# Side-chain choices in a minibinder against cytochrome c

The target is a cytochrome c from Paracoccaceae, a member of the familiar family of heme-containing electron carriers. The site combines a short helical stretch with neighbouring loops and presents mostly nonpolar side chains, along with backbone groups available for hydrogen bonding.

Target sequence: MMRSAFVTMVVAGLMSGPALADQDGAALFEAHCAACHSSGGVGTPGFAPALDRPEFWQDLGEDAAPYLTGVMVKGFAAPITVRGERFMGMVMPGVNGASAEELAQIGNWVLADLGQVEQSITPEEVTAARDSDLTHADLKDMRPKTE

Starting minibinder, 94 residues: SLAGDLERAVKVARAAAVDMGGMPELIEAADYLQRALTLVERGEDPAQADRDVQQAIGIFEEIRATHPDPTARLRADALIASAERFLERFRESQ

The predicted pose of the binder on its target:
Amino acid sequence: MMRSAFVTMVVAGLMSGPALADQDGAALFEAHCAACHSSGGVGTPGFAPALDRPEFWQDLGEDAAPYLTGVMVKGFAAPITVRGERFMGMVMPGVNGASAEELAQIGNWVLADLGQVEQSITPEEVTAARDSDLTHADLKDMRPKTE
Amino acid sequence: SLAGDLERAVKVARAAAVDMGGMPELIEAADYLQRALTLVERGEDPAQADRDVQQAIGIFEEIRATHPDPTARLRADALIASAERFLERFRESQ
């Protein structure tokens, strides 16, 4: 009872601000992605590749939004080379702690601010990707041949 | 290589432990992964190597489930996924 009261204190009116309405993609990236990709998506050597790579996202062409959506919901486990560093042996799990709405906001920030591309992601597209048969091999095949 | 993949997981777990102020759970898990790596590099006692990786996964699972810092939980999730994929490949190679 008292232990449950401490948990519900997060739900109590003391925390009643409109924080749940904050849909800042950058803040959501920090909350869900930066633990591995570092602040601003600069990457963590040996662990997670840099995402602040506009040419990569631009080279994806029409696949930029579908690729990012797929990686966020399905994860990624294939050998890649980013800025001369091989990334193999570490698996990016799907981002399961974020809602479809939150992932759309994250993805839109990544595409716009880190990728400098004009594509966007809707929550419906995130849900569809979650429900799809998309594989890590399919995602690797979307990547530009230059990487 | 299997050994290279496991070595990377050791380095990542140790770096995470340092980053989190010497977090003893991550140090313990990294030590289990290091023991497994030594066995794998020598081609010795695959059953013990398997058990050592499983011990590390168990520690990471507890971190993911209960740790108050969300950074620790997210890093544990990636380490679990990576160690589980290592075990899958290791078991197939045996």

The starting binder meets this site with two helices. On helix 1, Asp5, Arg8 and Val12 face target Phe47 and the loop from Met88 to Met90. Helix 4 supplies a longer strip, from Thr71 to Arg85, which runs from target His32 and Ala35 past Phe47 and Pro93 to Met90 and Val91.

Every structure and outcome here reflects how a predictive model sees the interface, and none comes from an experiment. Each round makes one substitution in the reference, meaning the best design so far, and is judged against it.

## Round 1: R8L

With R8L on helix 1, predicted affinity falls, so the starting design remains the reference. Binder Arg8 hydrogen-bonds to the backbone of target Met88 and rests against Met90. Leucine might seem a good partner for methionine, but its side chain offers nothing to the loop's polar backbone. The variant cannot be placed reliably on the target, which leaves that explanation tentative.

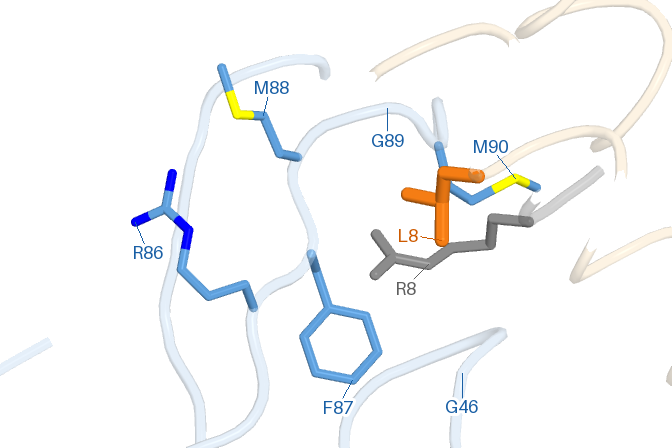
R8L near target Met88, Gly89 and Met90, with the old side chain in gray, the new one in orange and target residues in blue. In every panel, a dashed line is a polar contact in that particular model; only those that persist from model to model count as bonds in the text.

## Round 2: R8T

Predicted affinity rises with R8T, and this variant becomes the reference. Threonine keeps the contact with target Met90 but gives up arginine's hydrogen bond to Met88, so that bond is evidently dispensable. Taken together with leucine, this suggests that a compact, polar side chain sits more comfortably beside the loop than a larger one.

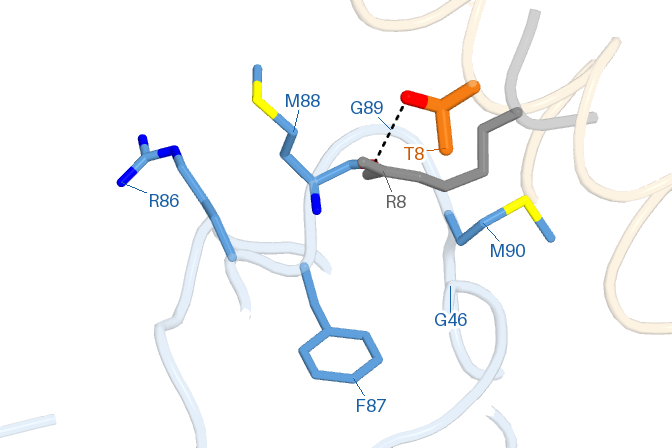
R8T beside the target loop from Arg86 to Met90.

## Round 3: A78Q

A78Q on helix 4 gives a much lower predicted affinity and is dropped. Binder Ala78 fits its methyl group against target Phe47 and Pro93, whereas the glutamine variant has no dependable binding mode. There is probably too little room between these rings for a longer side chain, particularly one whose amide needs hydrogen-bond partners.

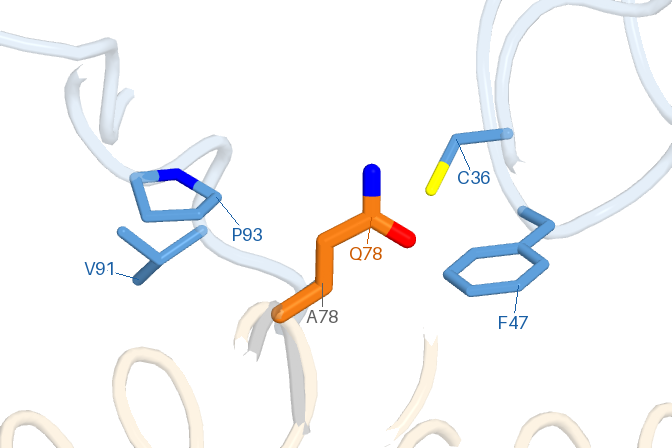
A78Q laid onto the reference pose, with target Cys36, Phe47, Val91 and Pro93.

## Round 4: A3V

A3V leaves predicted affinity about the same, and the reference keeps alanine. Binder position 3 lies near the start of helix 1, where neither residue makes a lasting contact with the target. The extra nonpolar surface of valine apparently has nothing to pack against across the interface.

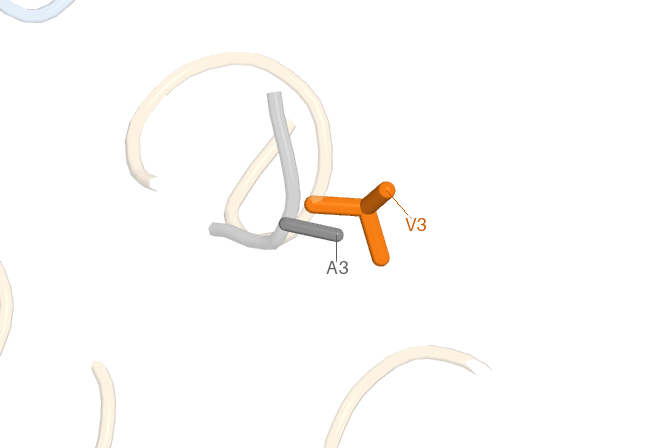
A3V on the binder, with no target residue near enough to be shown.

## Round 5: L74H

Predicted affinity is lower with L74H, so leucine stays. From helix 4, both side chains lie against target His32 and Ala35, and the contacts alone do not explain the difference. One possibility is that leucine's aliphatic branches match this patch better than a flat, more polar imidazole ring, which costs more to take out of water.

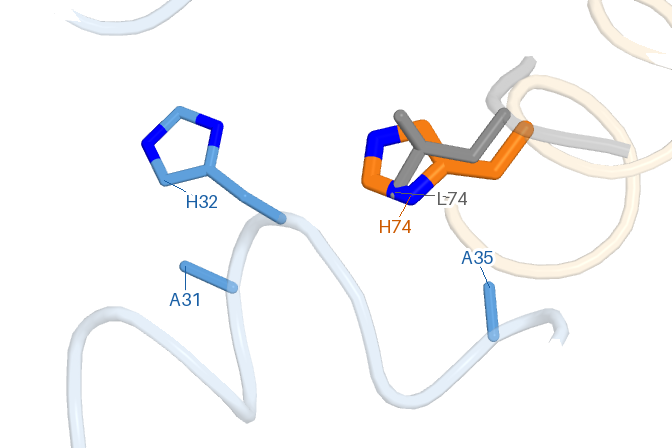
L74H next to target Ala31, His32 and Ala35.

## Round 6: D5A

D5A produces no clear change in predicted affinity and is not carried forward. Binder Asp5 on helix 1 sits against target Gly89, which the shorter alanine only grazes. Since the charge and most of the contact can go at little cost, this position seems to contribute little.

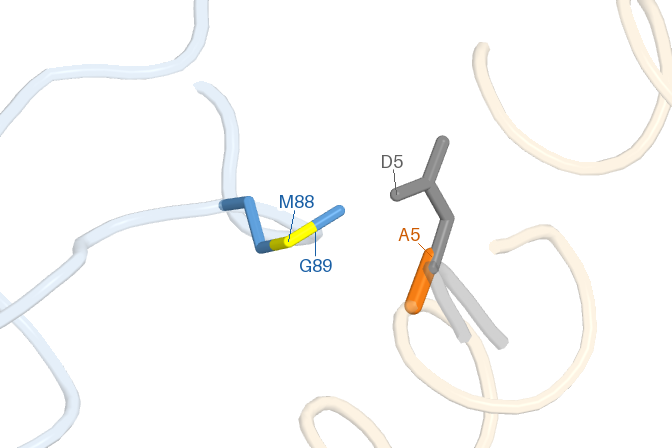
D5A alongside target Met88 and Gly89.

## Round 7: S82F

Predicted affinity falls sharply with S82F, and the reference is unchanged. Binder Ser82 on helix 4 touches target Met90 and hydrogen-bonds to the backbone of Val91. With phenylalanine, the model finds no convincing arrangement of the complex. The substitution removes a hydroxyl and puts a large ring close to the target's main chain, and either change could be responsible.

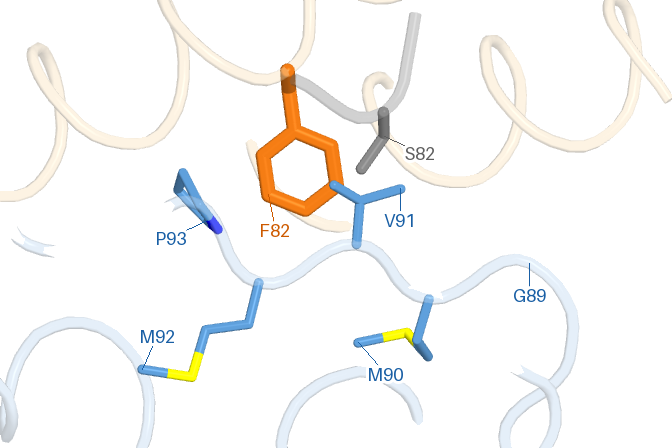
S82F by the target loop from Gly89 to Pro93.

## Round 8: R75M

R75M makes predicted affinity far lower, so arginine is retained. In the reference, binder Arg75 on helix 4 hydrogen-bonds to the backbone of target Ala35 and leans on Phe47. The methionine variant's placement is uncertain. Methionine can imitate arginine's hydrocarbon stem but cannot donate a side-chain hydrogen bond, which points to the guanidinium group as the likely missing piece.

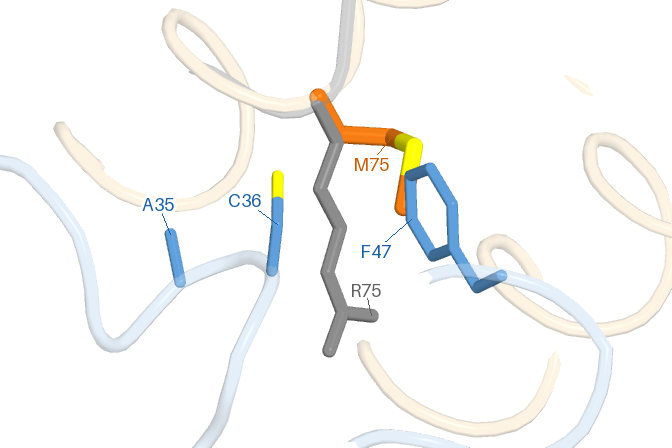
R75M superimposed on the reference pose, near target Ala35, Cys36 and Phe47.

## Round 9: V12I

With V12I, predicted affinity is lower, and valine stays. Binder Val12 on helix 1 contacts both Phe47 and Met90, bridging two loops of the target. Isoleucine is only one carbon larger, yet the variant no longer settles into a well-defined pose. That suggests a closely fitted space in which even a conservative enlargement is awkward.

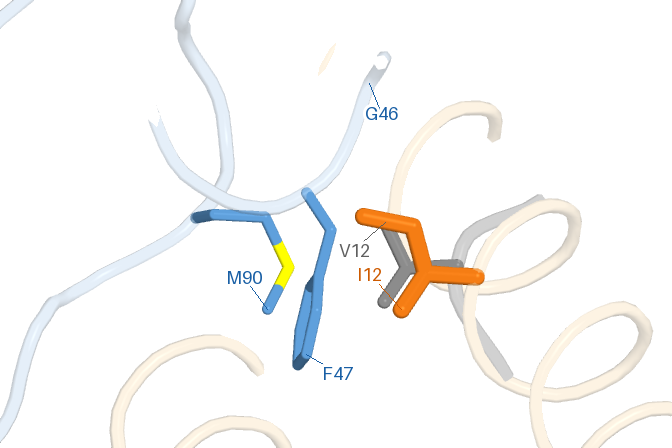
V12I with target Gly46, Phe47 and Met90.

## Round 10: A16I

Predicted affinity rises greatly with A16I, which joins R8T in the reference. Binder Ala16, one turn along helix 1 from Val12, has no consistent contact with the target. Isoleucine reaches target Phe47. The gain plausibly comes from covering more of an aromatic ring that binder Val12, Arg75 and Ala78 already border, extending an existing hydrophobic cluster.

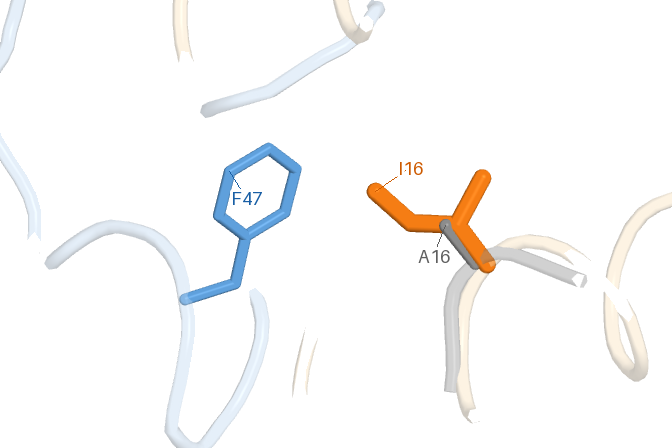
A16I and target Phe47.

## Round 11: V12M

V12M brings a steep fall in predicted affinity and is set aside. Methionine still touches target Phe47 and Met90, as valine does, but binder Ser82 loses its packing against Met90. The longer side chain may nudge that target residue or shift the binder, so that a substitution on helix 1 disturbs a contact on helix 4.

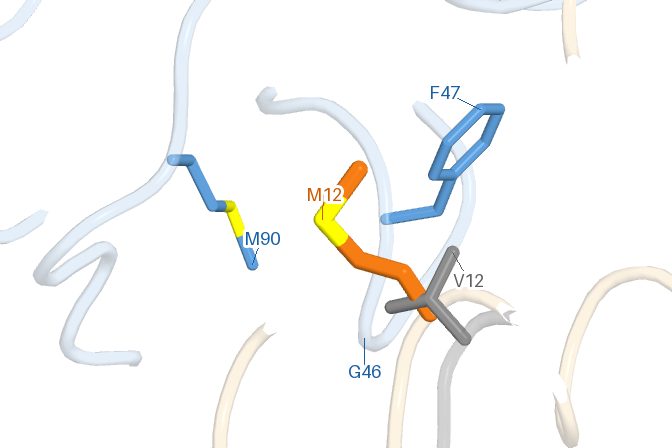
V12M among target Gly46, Phe47 and Met90.

## Round 12: R75L

Predicted affinity is much lower with R75L, and the reference keeps Arg75. Here the arginine packs against target Ala35 and Phe47 while hydrogen-bonding to the Ala35 backbone. Leucine, like methionine before it, yields no trustworthy pose. The similar results for a branched and a straight side chain suggest that nonpolar packing cannot replace arginine's reach and polar tip.

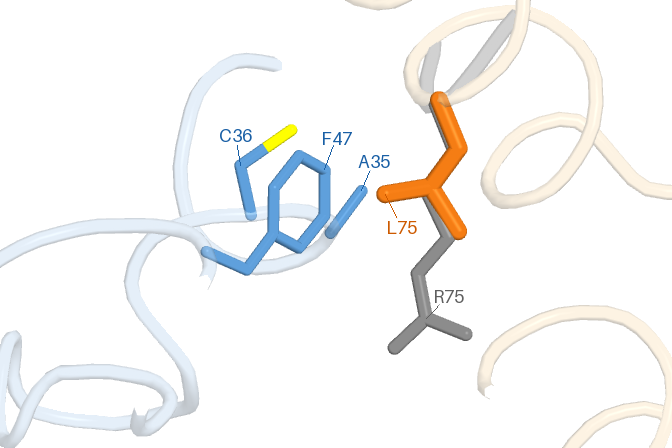
R75L overlaid on the reference pose, with target Ala35, Cys36 and Phe47.

## Round 13: V12R

With V12R, predicted affinity falls a long way, so valine is kept again. Arginine preserves the contacts with target Phe47 and Met90, but binder Leu74 parts from target His32. Placing a charge between nonpolar groups is probably costly. Isoleucine and methionine also do worse than valine, however, so excess size is the simplest shared explanation.

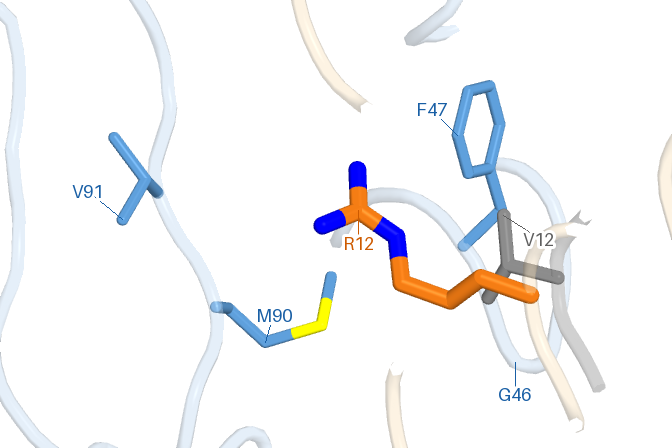
V12R near target Gly46, Phe47, Met90 and Val91.

## Round 14: A9I

A9I gives a higher predicted affinity and enters the reference alongside R8T/A16I. Binder Ala9 on helix 1 only brushes target Met90, and isoleucine makes similarly faint contact with Gly89 and Met90. Meanwhile, binder Thr8 stops packing against Met90. These contacts do not readily account for the gain, although the larger side chain may help shelter the edge of the interface.

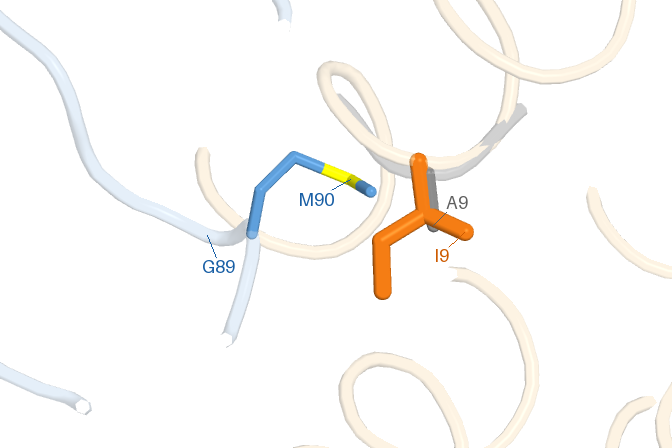
A9I beside target Gly89 and Met90.

## Round 15: I16M

Predicted affinity falls with I16M, leaving the reference as it is. Binder Ile16 rests on target Phe47, while methionine holds no persistent contact with the target. Both are hydrophobic, so shape is the likelier cause: branched isoleucine keeps its bulk near the helix, whereas flexible methionine has many ways to turn away from the ring.

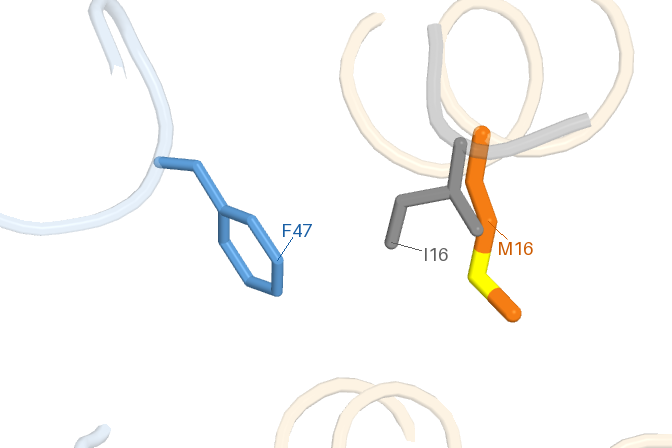
I16M shown with target Phe47.

## Round 16: D5E

Predicted affinity is essentially unchanged by D5E, and aspartate stays. Glutamate keeps the contact with target Gly89 and also reaches Met88. Elsewhere, binder Thr8 gains a hydrogen bond to the backbone of target Met88, and binder Ser82 gains packing against target Val91. The added contacts bring no evident benefit, a reminder that a busier interface need not be a better one.

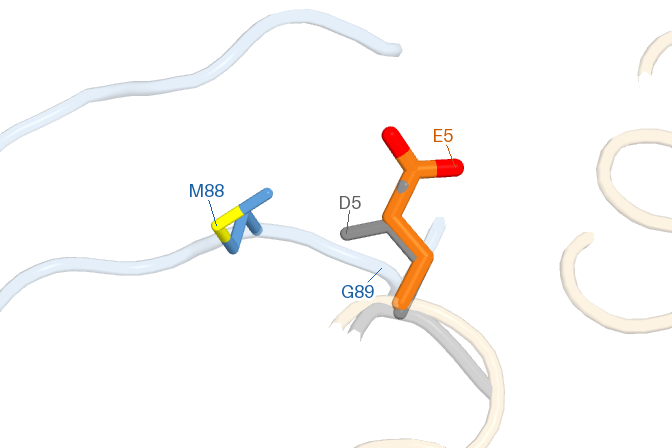
D5E next to target Met88 and Gly89.

## Round 17: S82V

S82V results in far lower predicted affinity and is discarded. Binder Ser82 combines contact with target Met90 and a hydrogen bond to the Val91 backbone, while the valine variant cannot be positioned with confidence. Valine is much smaller than the phenylalanine tried earlier, which strengthens the case for the hydroxyl. Both are bulkier than serine, though, so crowding remains possible.

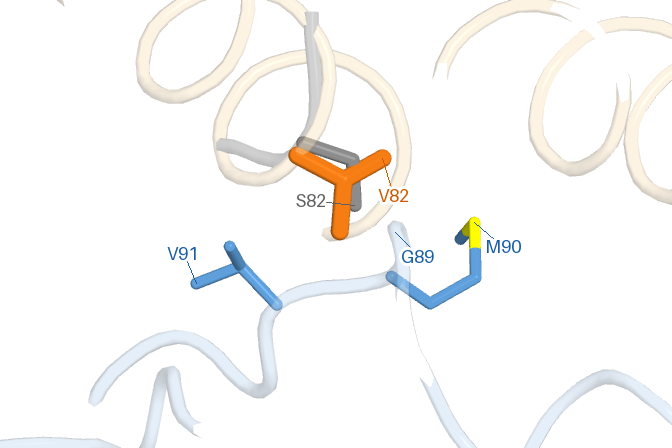
S82V placed on the reference pose, with target Gly89, Met90 and Val91.

## Round 18: I16K

With I16K, predicted affinity is lower, and isoleucine is retained. Lysine still lies against target Phe47, presumably through its methylene groups. Together with the methionine result, this suggests that a compact, branched hydrocarbon covers the ring better than a long flexible chain, and lysine's charge may add a further cost.

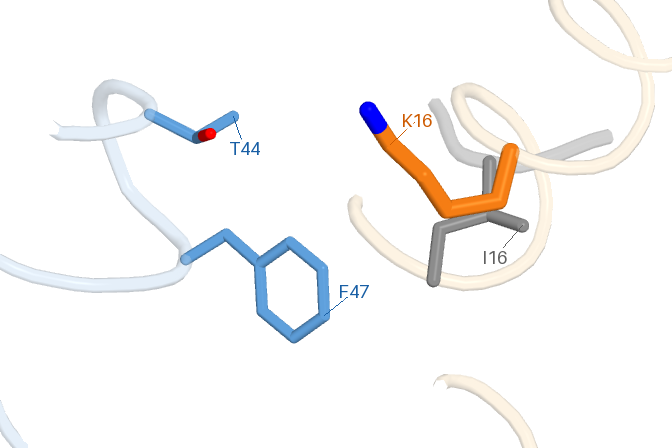
I16K near target Thr44 and Phe47.

## The final design

The best design overall is R8T/A9I/A16I, with all three substitutions on helix 1. Its predicted affinity is far higher than that of the starting design, and its interface is modelled with confidence.

Final sequence: SLAGDLETIVKVARAIAVDMGGMPELIEAADYLQRALTLVERGEDPAQADRDVQQAIGIFEEIRATHPDPTARLRADALIASAERFLERFRESQ

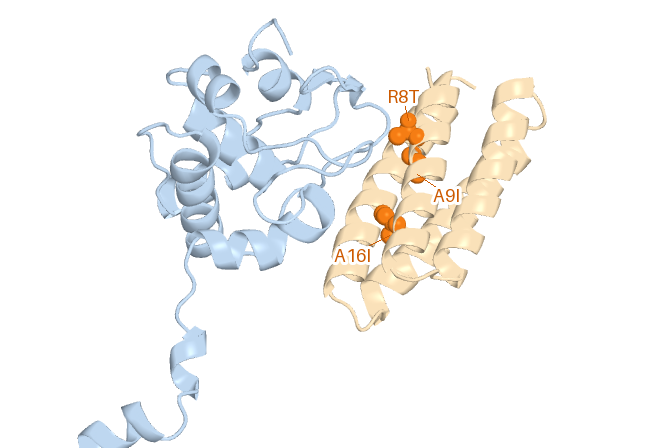
The whole final complex, with the target in pale blue, the binder in pale orange and the R8T/A9I/A16I side chains as orange spheres.

## What this target wants from a binder

The predictions favor a closely fitted nonpolar cluster around target Phe47. Isoleucine at binder position 16 gives the largest gain and outperforms alanine, methionine and lysine. Valine suits position 12, between target Phe47 and Met90, and a small alanine suits position 78. Against target His32 and Ala35, leucine is preferred to histidine at binder position 74.

They also favor keeping the polar residues that engage the target's backbone: binder Arg75 at target Ala35, and binder Ser82 at target Val91. Every nonpolar replacement tried for these two sharply lowers predicted affinity, despite the hydrophobic character of the site.

Toward the edge of the interface, the modelled preference is for a small polar threonine at binder position 8 and isoleucine at position 9, though the reasons are less clear. Positions 3 and 5 are indifferent to the substitutions tried.

On this computed evidence, the things to avoid in the binder are extra bulk at positions 12, 78 and 82, long flexible side chains at position 16, and trading the hydrogen bonds of Arg75 or Ser82 for more hydrophobic surface.